# An antibody Fv against isomaltosyltransferase, edit by edit

## The starting design and how it sits

The starting design is an antibody Fv set against a patch of loops and strands on isomaltosyltransferase (ctsY) from Sporosarcina globispora. All structures and outcomes here are computed predictions, untested by experiment.

The target sequence, possibly one domain of the enzyme: VEYEAEFGVQSGVSTNTNHAGYTGTGFVDGFETLGDNVAFDVSVKAAGTYTMKVRYSSGAGNGSRAIYVNNTKVTDLALPQTTSWDTWGTATFSVSLSTGLNTVKVSYDGTSSLGINFDNIAIV

The starting design: VH: QVQLQESGPGLVKPSETLSLTCTVSGFSITSYFVHWVRQAPGKGLEWLGVIYISGQTDYNTPFTSRLTISVDTSKNQFSLKLSSVTAADTAVYYCARQYQKYSYGPFDYWGQGTLVTVSS VL: EIVLTQSPDFQSVTPKEKVTITCRASQSIGSDLHWYQQKPDQSPKLLIKRASQSISGIPSRFSGSGSGTDFTLTINSLEAEDAATYYCHQSYRRPLTFGQGTKLEIK

Here is the predicted structure of the unmutated complex.
Amino acid sequence: VEYEAEFGVQSGVSTNTNHAGYTGTGFVDGFETLGDNVAFDVSVKAAGTYTMKVRYSSGAGNGSRAIYVNNTKVTDLALPQTTSWDTWGTATFSVSLSTGLNTVKVSYDGTSSLGINFDNIAIV
Amino acid sequence: QVQLQESGPGLVKPSETLSLTCTVSGFSITSYFVHWVRQAPGKGLEWLGVIYISGQTDYNTPFTSRLTISVDTSKNQFSLKLSSVTAADTAVYYCARQYQKYSYGPFDYWGQGTLVTVSS
Amino acid sequence: EIVLTQSPDFQSVTPKEKVTITCRASQSIGSDLHWYQQKPDQSPKLLIKRASQSISGIPSRFSGSGSGTDFTLTINSLEAEDAATYYCHQSYRRPLTFGQGTKLEIK
């Protein structure tokens, strides 16, 4: 199941369409200020370790974003440079999820870097 | 302190190659894009192109056959070469840093500019 | 290519007056419109980014507004030092383009 960034709960960020190749109706950019994020309600039938992936573009260099689950930071996800802003990469991470509803955030925090374009997040 | 400084010959003969460097300091050239922009005397601003950290370049369409932009990370320098110049290429040439929070951004820091005159 | 058309091309202004400069884009560019000031023999200086966002070190008399195709730069109380040429710039899509400029002179 894919969660489109533009349909997540956006805080301090915005939807844009000025690069081709996004899924859905756009992507999210504008991660400028500490705490800017997109949040998703991710529901799983059983507690356990899940692999999730982020589809993104990072044309300026090797970027990063913090991942929070249920308000606890779980990783600083590396977002290796893409060939250009018109190409999209994927980055994966492992996360422990509780049975039922989990809030997963892709956030710009004090350890985050660079501008990135965020397209979607998914359980693999 | 972010700084950009253009340098190169001020006079270039027609049909030759205009060659400039932009030396930067106060920021990592692996973290920011640098663009080249020119301004003919008494005219407006014209975007020439950009180099991405991957080494790929985007050039404004009229310049695709004549323009080469490159970077030397060991010297903190960007280079511009424009071949087969004519009098129409007489301009002040600027390098400018892109604000990094967006894929294409405003240019938050500019060099002082260097005038290049194409004349025989 | 996205064409930016500024208005007016030239304006002679009196200190303390409110001055507005417009920029119209040939297609929607969201908020990816920026304003620069260029004084004679100087490089451009960024005044406003993303249509309306302020830049540290720029006097508060400068403000921007608009989205989509119609944008405005306002100088709320003109100072003599504001005599310059002003450019809008879109960063929405390649090739990046500038408006033709608006020159302000002091009466």
């Amino acid at each position: 199941v894919e969660y489109e960034a533009e349909f997540g709960v956006q805080s301090g960020v915005s939807t844009n369409t000025n690069h081709a190749g996004y899924t859905g109706t756009g992507f999210v950019d504008g991660f400028e200020t500490l705490g800017d994020n997109v949040a998703f309600d991710v529901s799983v039938k059983a507690a356990g370790t899940y692999t999730m992936k982020v589809r993104y573009s990072s044309g300026a260099g090797n970027g990063s974003r913090a991942i929070y689950v249920n308000n606890t930071k779980v990783t600083d996800l590396a977002l290796p440079q893409t060939t250009s802003w018109d190409t999209w990469g994927t980055a994966t991470f492992s996360v422990s999820l509780s049975t039922g509803l989990n809030t997963v955030k892709v956030s710009y925090d004090g350890t985050s870097s660079l501008g990135i374009n965020f397209d979607n997040i998914a359980i693999v | 302190q972010v700084q950009l400084q253009e340098s190169g010959p001020g006079l270039v003969k027609p049909s030759e190659t205009l060659s400039l460097t932009c030396t930067v300091s106060g920021f990592s050239i692996t973290s920011y894009f640098v663009h080249w922009v020119r301004q003919a005397p008494g005219k407006g601003l014209e975007w020439l192109g950009v180099i991405y950290i991957s080494g790929q370049t985007d050039y404004n369409t009229p310049f695709t056959s004549r323009l080469t932009i490159s970077v030397d990370t060991s010297k903190n320098q960007f280079s511009l070469k424009l071949s087969s110049v004519t009098a129409a290429d007489t301009a002040v040439y600027y390098c400018a840093r892109q604000y990094q929070k967006y894929s294409y951004g405003p240019f938050d820091y500019w060099g002082q500019g260097t005038l290049v005159t194409v004349s025989s | 290519e996205i064409v930016l058309t500024q208005s007016p091309d030239f304006q002679s202004v009196t200190p303390k007056e409110k001055v507005t400069i417009t920029c119209r884009a040939s297609q929607s560019i969201g908020s990816d419109l920026h304003w620069y000031q260029q004084k004679p023999d100087q490089s451009p200086k960024l005044l406003i980014k993303r249509a309306s966002q302020s830049i540290s070190g720029i006097p508060s008399r400068f403000s921007g507004s608009g989205s989509g195709t119609d944008f405005t730069l306002t100088i709320n109380s003109l100072e003599a030092e504001d005599a310059a040429t002003y450019y809008c710039h879109q960063s929405y899509r390649r090739p990046l383009t500038f408006g033709q400029g608006t020159k302000l002179e002091i009466k």

Binder residues carry H: for the heavy chain or L: for the light chain, and target residues have no prefix. Numbering is sequential along each chain.

CDR-H3 makes much of the interface. H:Tyr99 and H:Tyr102 hydrogen-bond to Glu32, H:Gln100 lies against Leu114, and H:Lys101 reaches Tyr108. H:Ser103 and H:Tyr104 meet His19. In CDR-H1, H:Phe33 rests on Ala60 and Trp85. The light chain places L:Tyr92 against Asn18 and forms salt bridges from L:Lys49 to Glu32 and from L:Arg94 to Asp86.

## CDR-H3 near Glu32 and CDR-H2 near Gly61

The candidate with asparagine in place of H:Lys101 has lower predicted affinity than the starting design. Lysine lies along Glu32 and hydrogen-bonds to Tyr108, whereas the asparagine version cannot be placed reliably. A shorter, neutral side chain may give up those contacts and offer nothing in return.

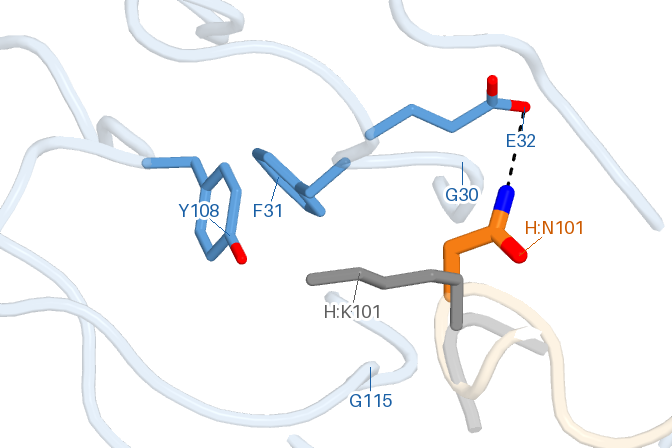
Asparagine in place of H:Lys101 near Glu32 and Tyr108, with the old side chain gray, the new one orange and target residues blue. The close-ups each come from a single predicted structure, whose polar contacts are dashed; only those that persist from model to model count as bonds in the text.

Given arginine in place of H:Lys101, binding is expected to be diminished. The positive charge survives, yet the pose becomes uncertain. Charge alone apparently cannot reproduce the way lysine fits against Glu32 and Tyr108.

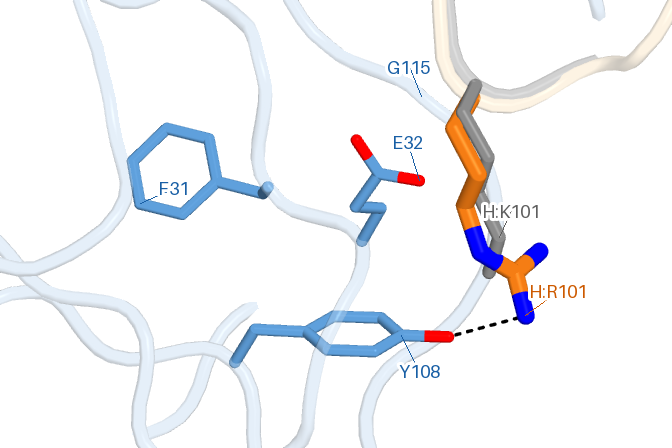
Arginine in place of H:Lys101, with Phe31, Glu32 and Tyr108.

Introducing phenylalanine in place of H:Ile53 keeps predicted affinity about the same. In CDR-H2, isoleucine only grazes Ala60, Gly61 and Gln81, while the larger ring settles against Gly61 and Leu114. H:Tyr52, H:Ser54 and H:Lys101 gain contacts, but H:Gln100 loses its hold on Leu114 and Gly115. Gains and losses plausibly cancel, and the starting design stays.

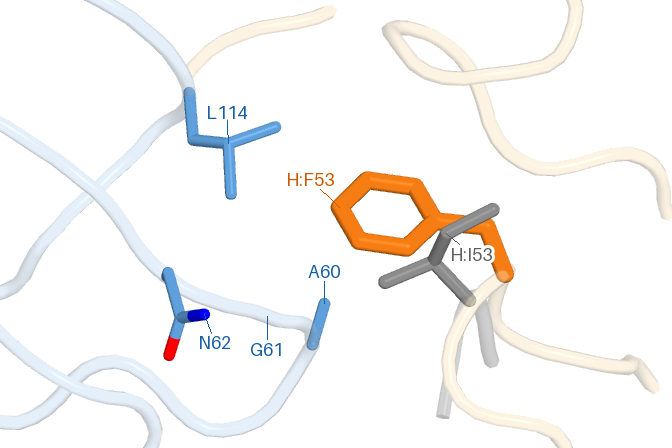
Phenylalanine in place of H:Ile53, with Gly61 and Leu114, the old binder overlaid on the new pose.

The candidate with glycine in place of H:Lys101 has higher predicted affinity. The lysine contacts give way to a backbone-to-backbone hydrogen bond with Gly30, and H:Tyr102 now leans on Asp29, although H:Gln100 lets go of Leu114 and Gly115. Glycine is small and flexible, which may allow a close approach that lysine, asparagine and arginine hinder. This becomes the best design so far.

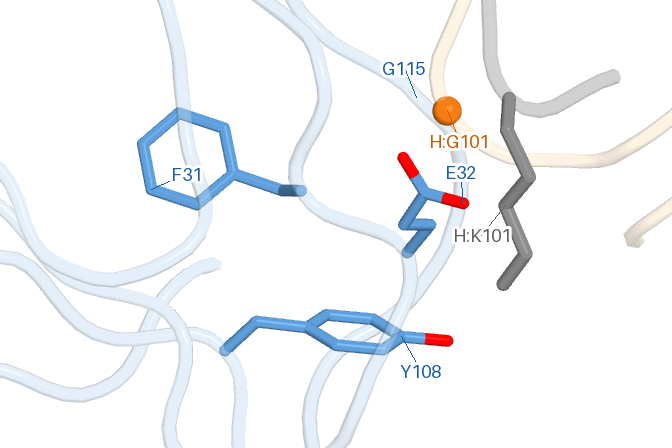
Glycine in place of H:Lys101, with Phe31, Glu32 and Tyr108.

## The Ala60 loop and the Asn18 side

Given tryptophan in place of H:Phe33 and leucine in place of H:Tyr52, expected binding is greatly diminished. Both original rings rest on Ala60, and no dependable pose emerges once they change. Enlarging one while shrinking the other may spoil their shared fit, but either edit could be responsible.

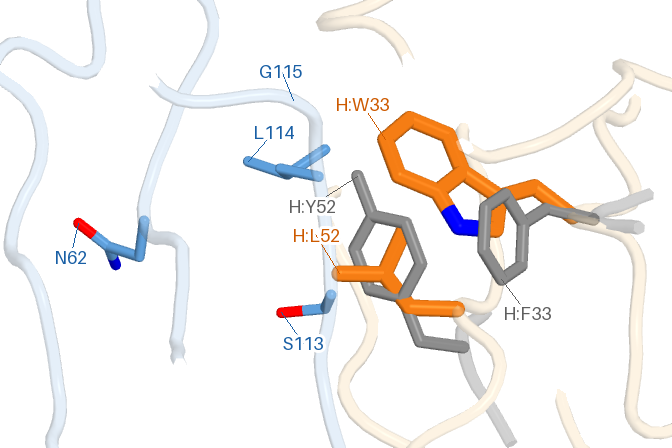
Tryptophan in place of H:Phe33 and leucine in place of H:Tyr52, with Asn62 and Leu114, the old binder overlaid on the new pose.

Introducing valine in place of H:Ser103 and glutamine in place of L:Tyr92 sharply lowers predicted affinity. Serine hydrogen-bonds to His19 and nestles against it and Trp85, while the CDR-L3 tyrosine lies on Asn18. The new arrangement is uncertain. Valine lacks the hydroxyl and glutamine lacks the broad ring, so either loss could matter.

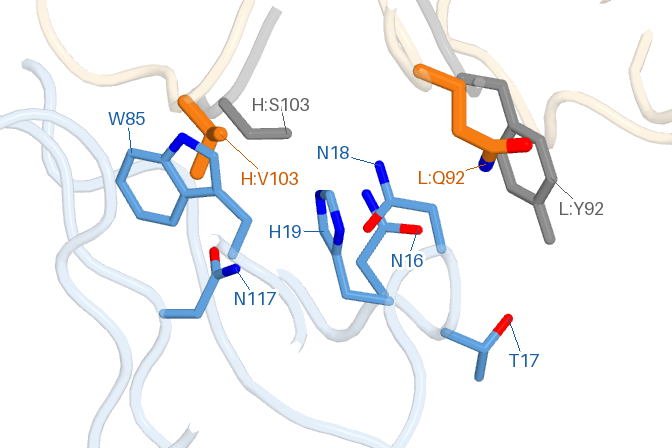
Valine in place of H:Ser103 and glutamine in place of L:Tyr92, with Asn18, His19 and Trp85.

The candidate with tyrosine in place of H:Phe33 and threonine in place of H:Ile53 has far higher predicted affinity than the best design so far. Phenylalanine by now touches only Ala60, while tyrosine also reaches Trp85. Threonine turns a glancing contact into a hydrogen bond with the Ala60 backbone. Nearby, H:Ser54 gains hydrogen bonds to that backbone, and H:Gln56 bonds to Gln81. A small hydroxyl side chain probably suits the loop's exposed peptide groups, though this candidate cannot separate the edits. Both are carried forward.

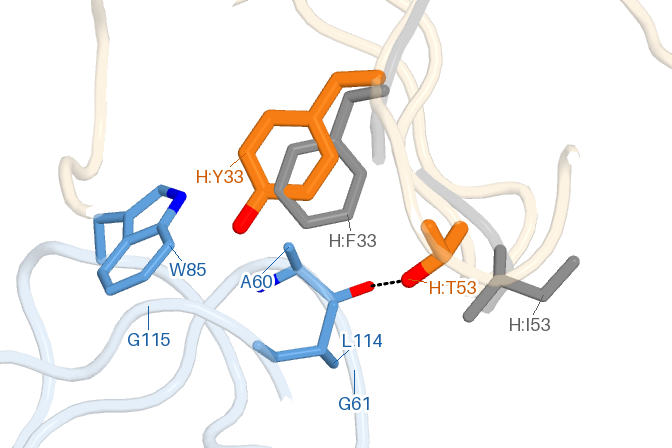
Tyrosine in place of H:Phe33 and threonine in place of H:Ile53, with Ala60, Gly61 and Trp85.

## CDR-H2 and the light chain

Given lysine in place of H:Tyr52 and histidine in place of L:Tyr92, the model expects much weaker binding. The heavy-chain tyrosine covers Ala60 and Trp85, and the light-chain tyrosine packs against and hydrogen-bonds to Thr17 and Asn18. The edited Fv has no trustworthy placement. A charge beside a nonpolar patch may be costly, as may the shorter reach of histidine.

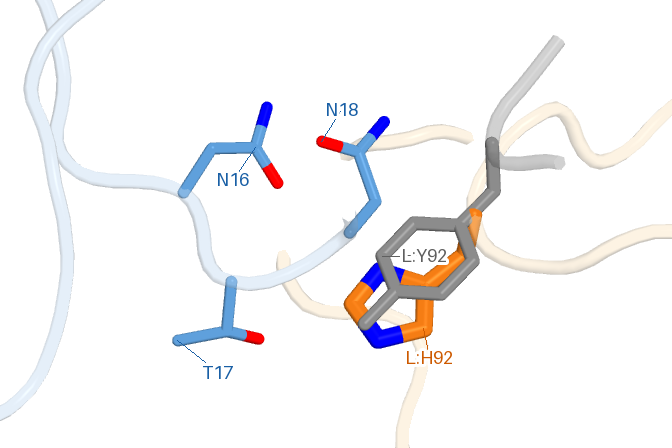
Histidine in place of L:Tyr92, with Asn16, Thr17 and Asn18.

Introducing leucine in place of H:Gln56 and arginine in place of L:Lys49 greatly lowers computed affinity. Leucine cannot make glutamine's hydrogen bonds to Gln81 and the Thr83 backbone. Arginine could in principle keep the framework salt bridge to Glu32, but with a bulkier tip. With the pose unresolved, the cause remains open.

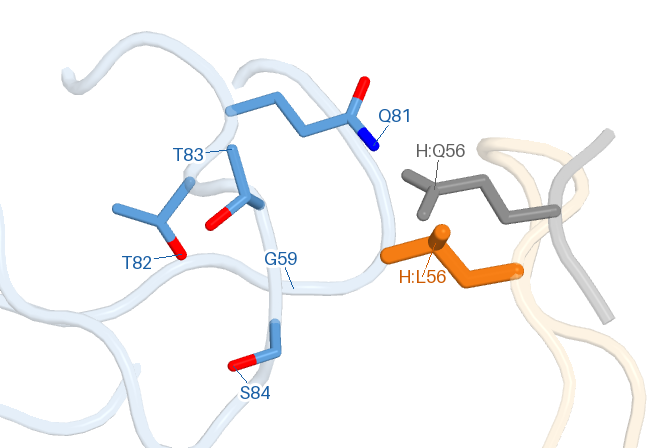
Leucine in place of H:Gln56, with Gln81 and Thr83.

The candidate with phenylalanine in place of H:Tyr52 and valine in place of L:Asp32 has far lower predicted affinity. Phenylalanine retains a ring that could cover Ala60 and Trp85, but valine cannot supply the CDR-L1 aspartate's hydrogen bond to Asn16. That makes valine a reasonable suspect, although the model settles on no pose and the missing tyrosine hydroxyl could also matter.

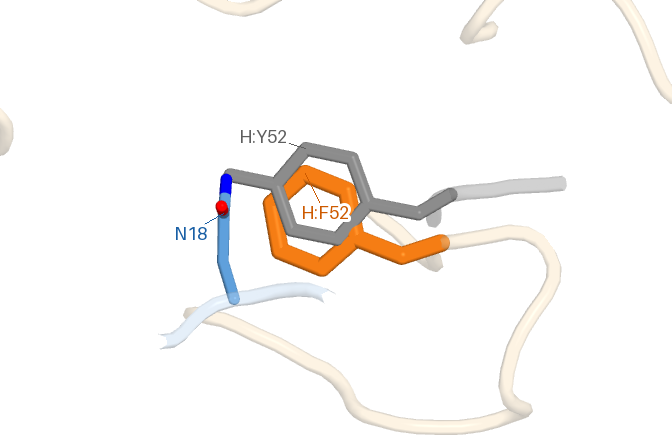
Phenylalanine in place of H:Tyr52, with Asn18, the old binder overlaid on the new pose.

## The heavy-chain loops around Leu114, His19 and Ala60

Given tryptophan in place of both H:Tyr52 and H:Tyr99, and tyrosine in place of H:Gln100, expected binding is greatly improved. H:Trp52 keeps the packing on Ala60 and Trp85, and H:Trp99 keeps the hydrogen bond to Glu32, though no longer packing there. Where glutamine merely brushes Glu32, H:Tyr100 lies against Glu32, Tyr108 and Leu114 and hydrogen-bonds to Tyr108 and the Leu114 backbone. The L:Arg94 salt bridge to Asp86 is lost. Filling the space beside Leu114 plausibly helps, but the credit belongs to the edits jointly, and all three are carried forward.

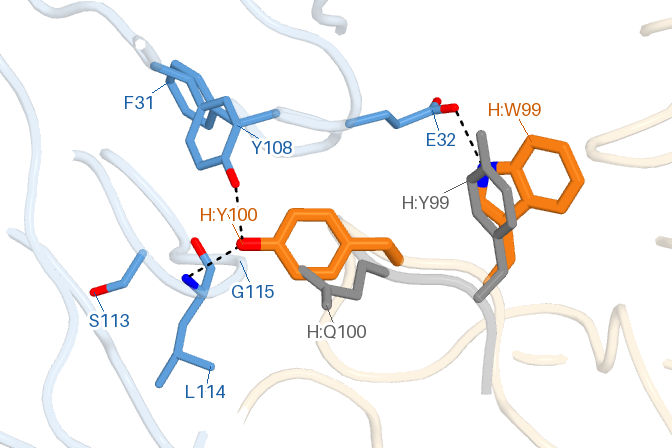
Tryptophan in place of H:Tyr99 and tyrosine in place of H:Gln100, with Glu32, Tyr108 and Leu114.

Introducing methionine in place of H:Ser103 sharply lowers predicted affinity. No reliable pose remains, as with the candidate carrying valine here, but this edit stands alone. The space against His19 and Trp85 seems to need a small side chain that can hydrogen-bond to the histidine.

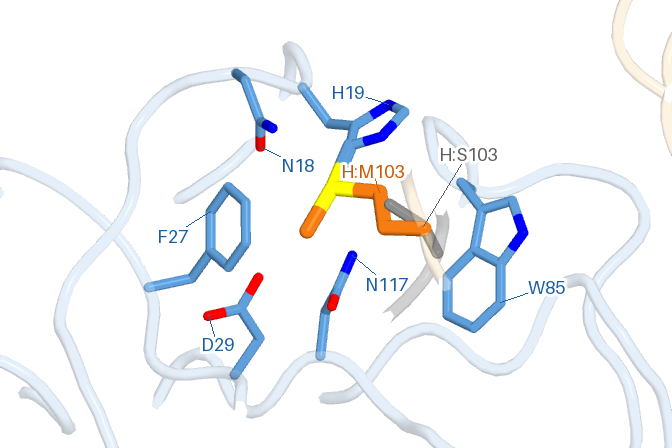
Methionine in place of H:Ser103, with His19 and Trp85.

The candidate with aspartate in place of H:Tyr33 and leucine in place of H:Tyr100 has predicted affinity similar to the best design so far. Aspartate scarcely reaches the Ala60 that tyrosine rests on, leucine keeps only the packing on Leu114, and L:Tyr92 loses contacts with Thr17. These losses do not explain the even outcome. Neither ring appears indispensable, but the edits are not carried forward.

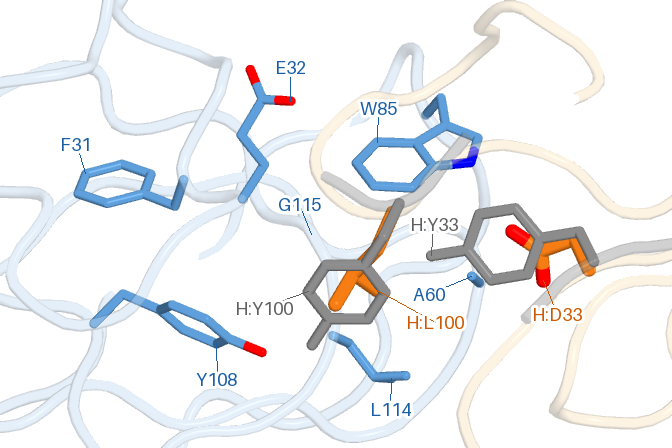
Aspartate in place of H:Tyr33 and leucine in place of H:Tyr100, with Ala60, Tyr108 and Leu114.

Given methionine in place of H:Thr53, expected binding is diminished. The backbone-to-backbone bond with Ala60 persists, but the side-chain hydrogen bond goes. H:Ser54 loses its side-chain bonds to Ala60 and Gln81, and H:Gln56 also releases Gln81. A new bond from H:Ser54 to the Gly59 backbone and the restored L:Arg94 salt bridge apparently do not compensate. Threonine may therefore help position its neighbours, and it stays.

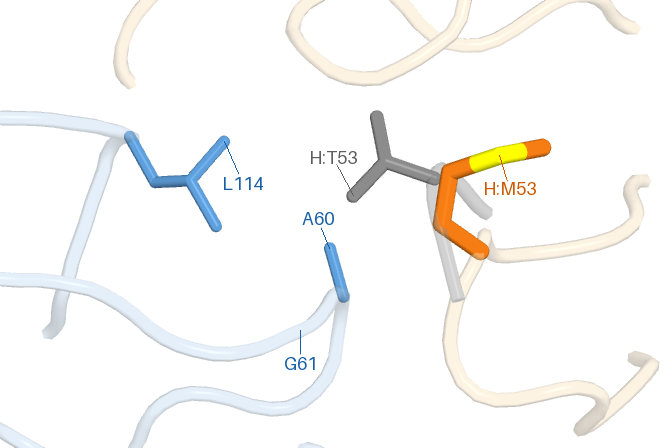
Methionine in place of H:Thr53, with Ala60 and Gly61.

## The whole interface

The best design overall is predicted to bind far better than the start. It carries H:Tyr33, H:Trp52, H:Thr53, H:Trp99, H:Tyr100 and H:Gly101, with the light chain unchanged.

Its sequence: VH: QVQLQESGPGLVKPSETLSLTCTVSGFSITSYYVHWVRQAPGKGLEWLGVIWTSGQTDYNTPFTSRLTISVDTSKNQFSLKLSSVTAADTAVYYCARQWYGYSYGPFDYWGQGTLVTVSS VL: EIVLTQSPDFQSVTPKEKVTITCRASQSIGSDLHWYQQKPDQSPKLLIKRASQSISGIPSRFSGSGSGTDFTLTINSLEAEDAATYYCHQSYRRPLTFGQGTKLEIK

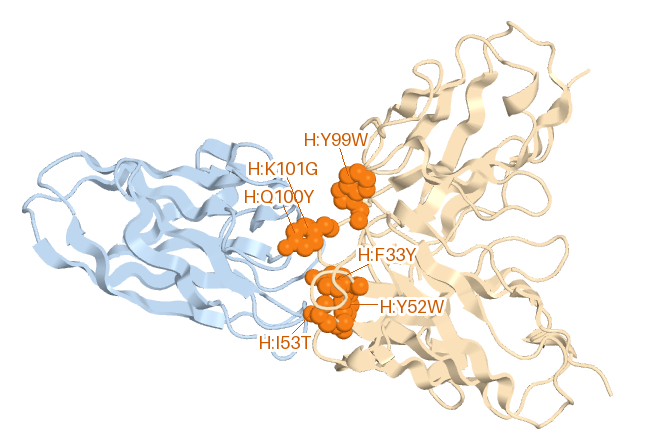
The whole final complex, with the target pale blue, the binder pale orange and side chains that differ from the start as orange spheres.

Against this target, the predictions favor a CDR-H3 with glycine at H:101 beside Gly30 and a small hydrogen-bonding serine at H:103 beside His19. Around these, they favor aromatic hydrogen-bond donors at H:99 and H:102 for Glu32, although H:102 is never varied, and a side chain at H:100 that packs against Leu114. In CDR-H2, they favor a large aromatic at H:52 over Ala60 and Trp85, followed by polar residues at H:53, H:54 and H:56 for the Ala60 backbone and Gln81. H:33 looks more tolerant, and the salt bridge to Asp86 seems dispensable.

The predictions argue against asparagine or arginine at H:101, larger nonpolar residues at H:103, and methionine at H:53. They also favor leaving L:Asp32, L:Lys49 and L:Tyr92 with their polar partners, though that evidence comes only from paired edits.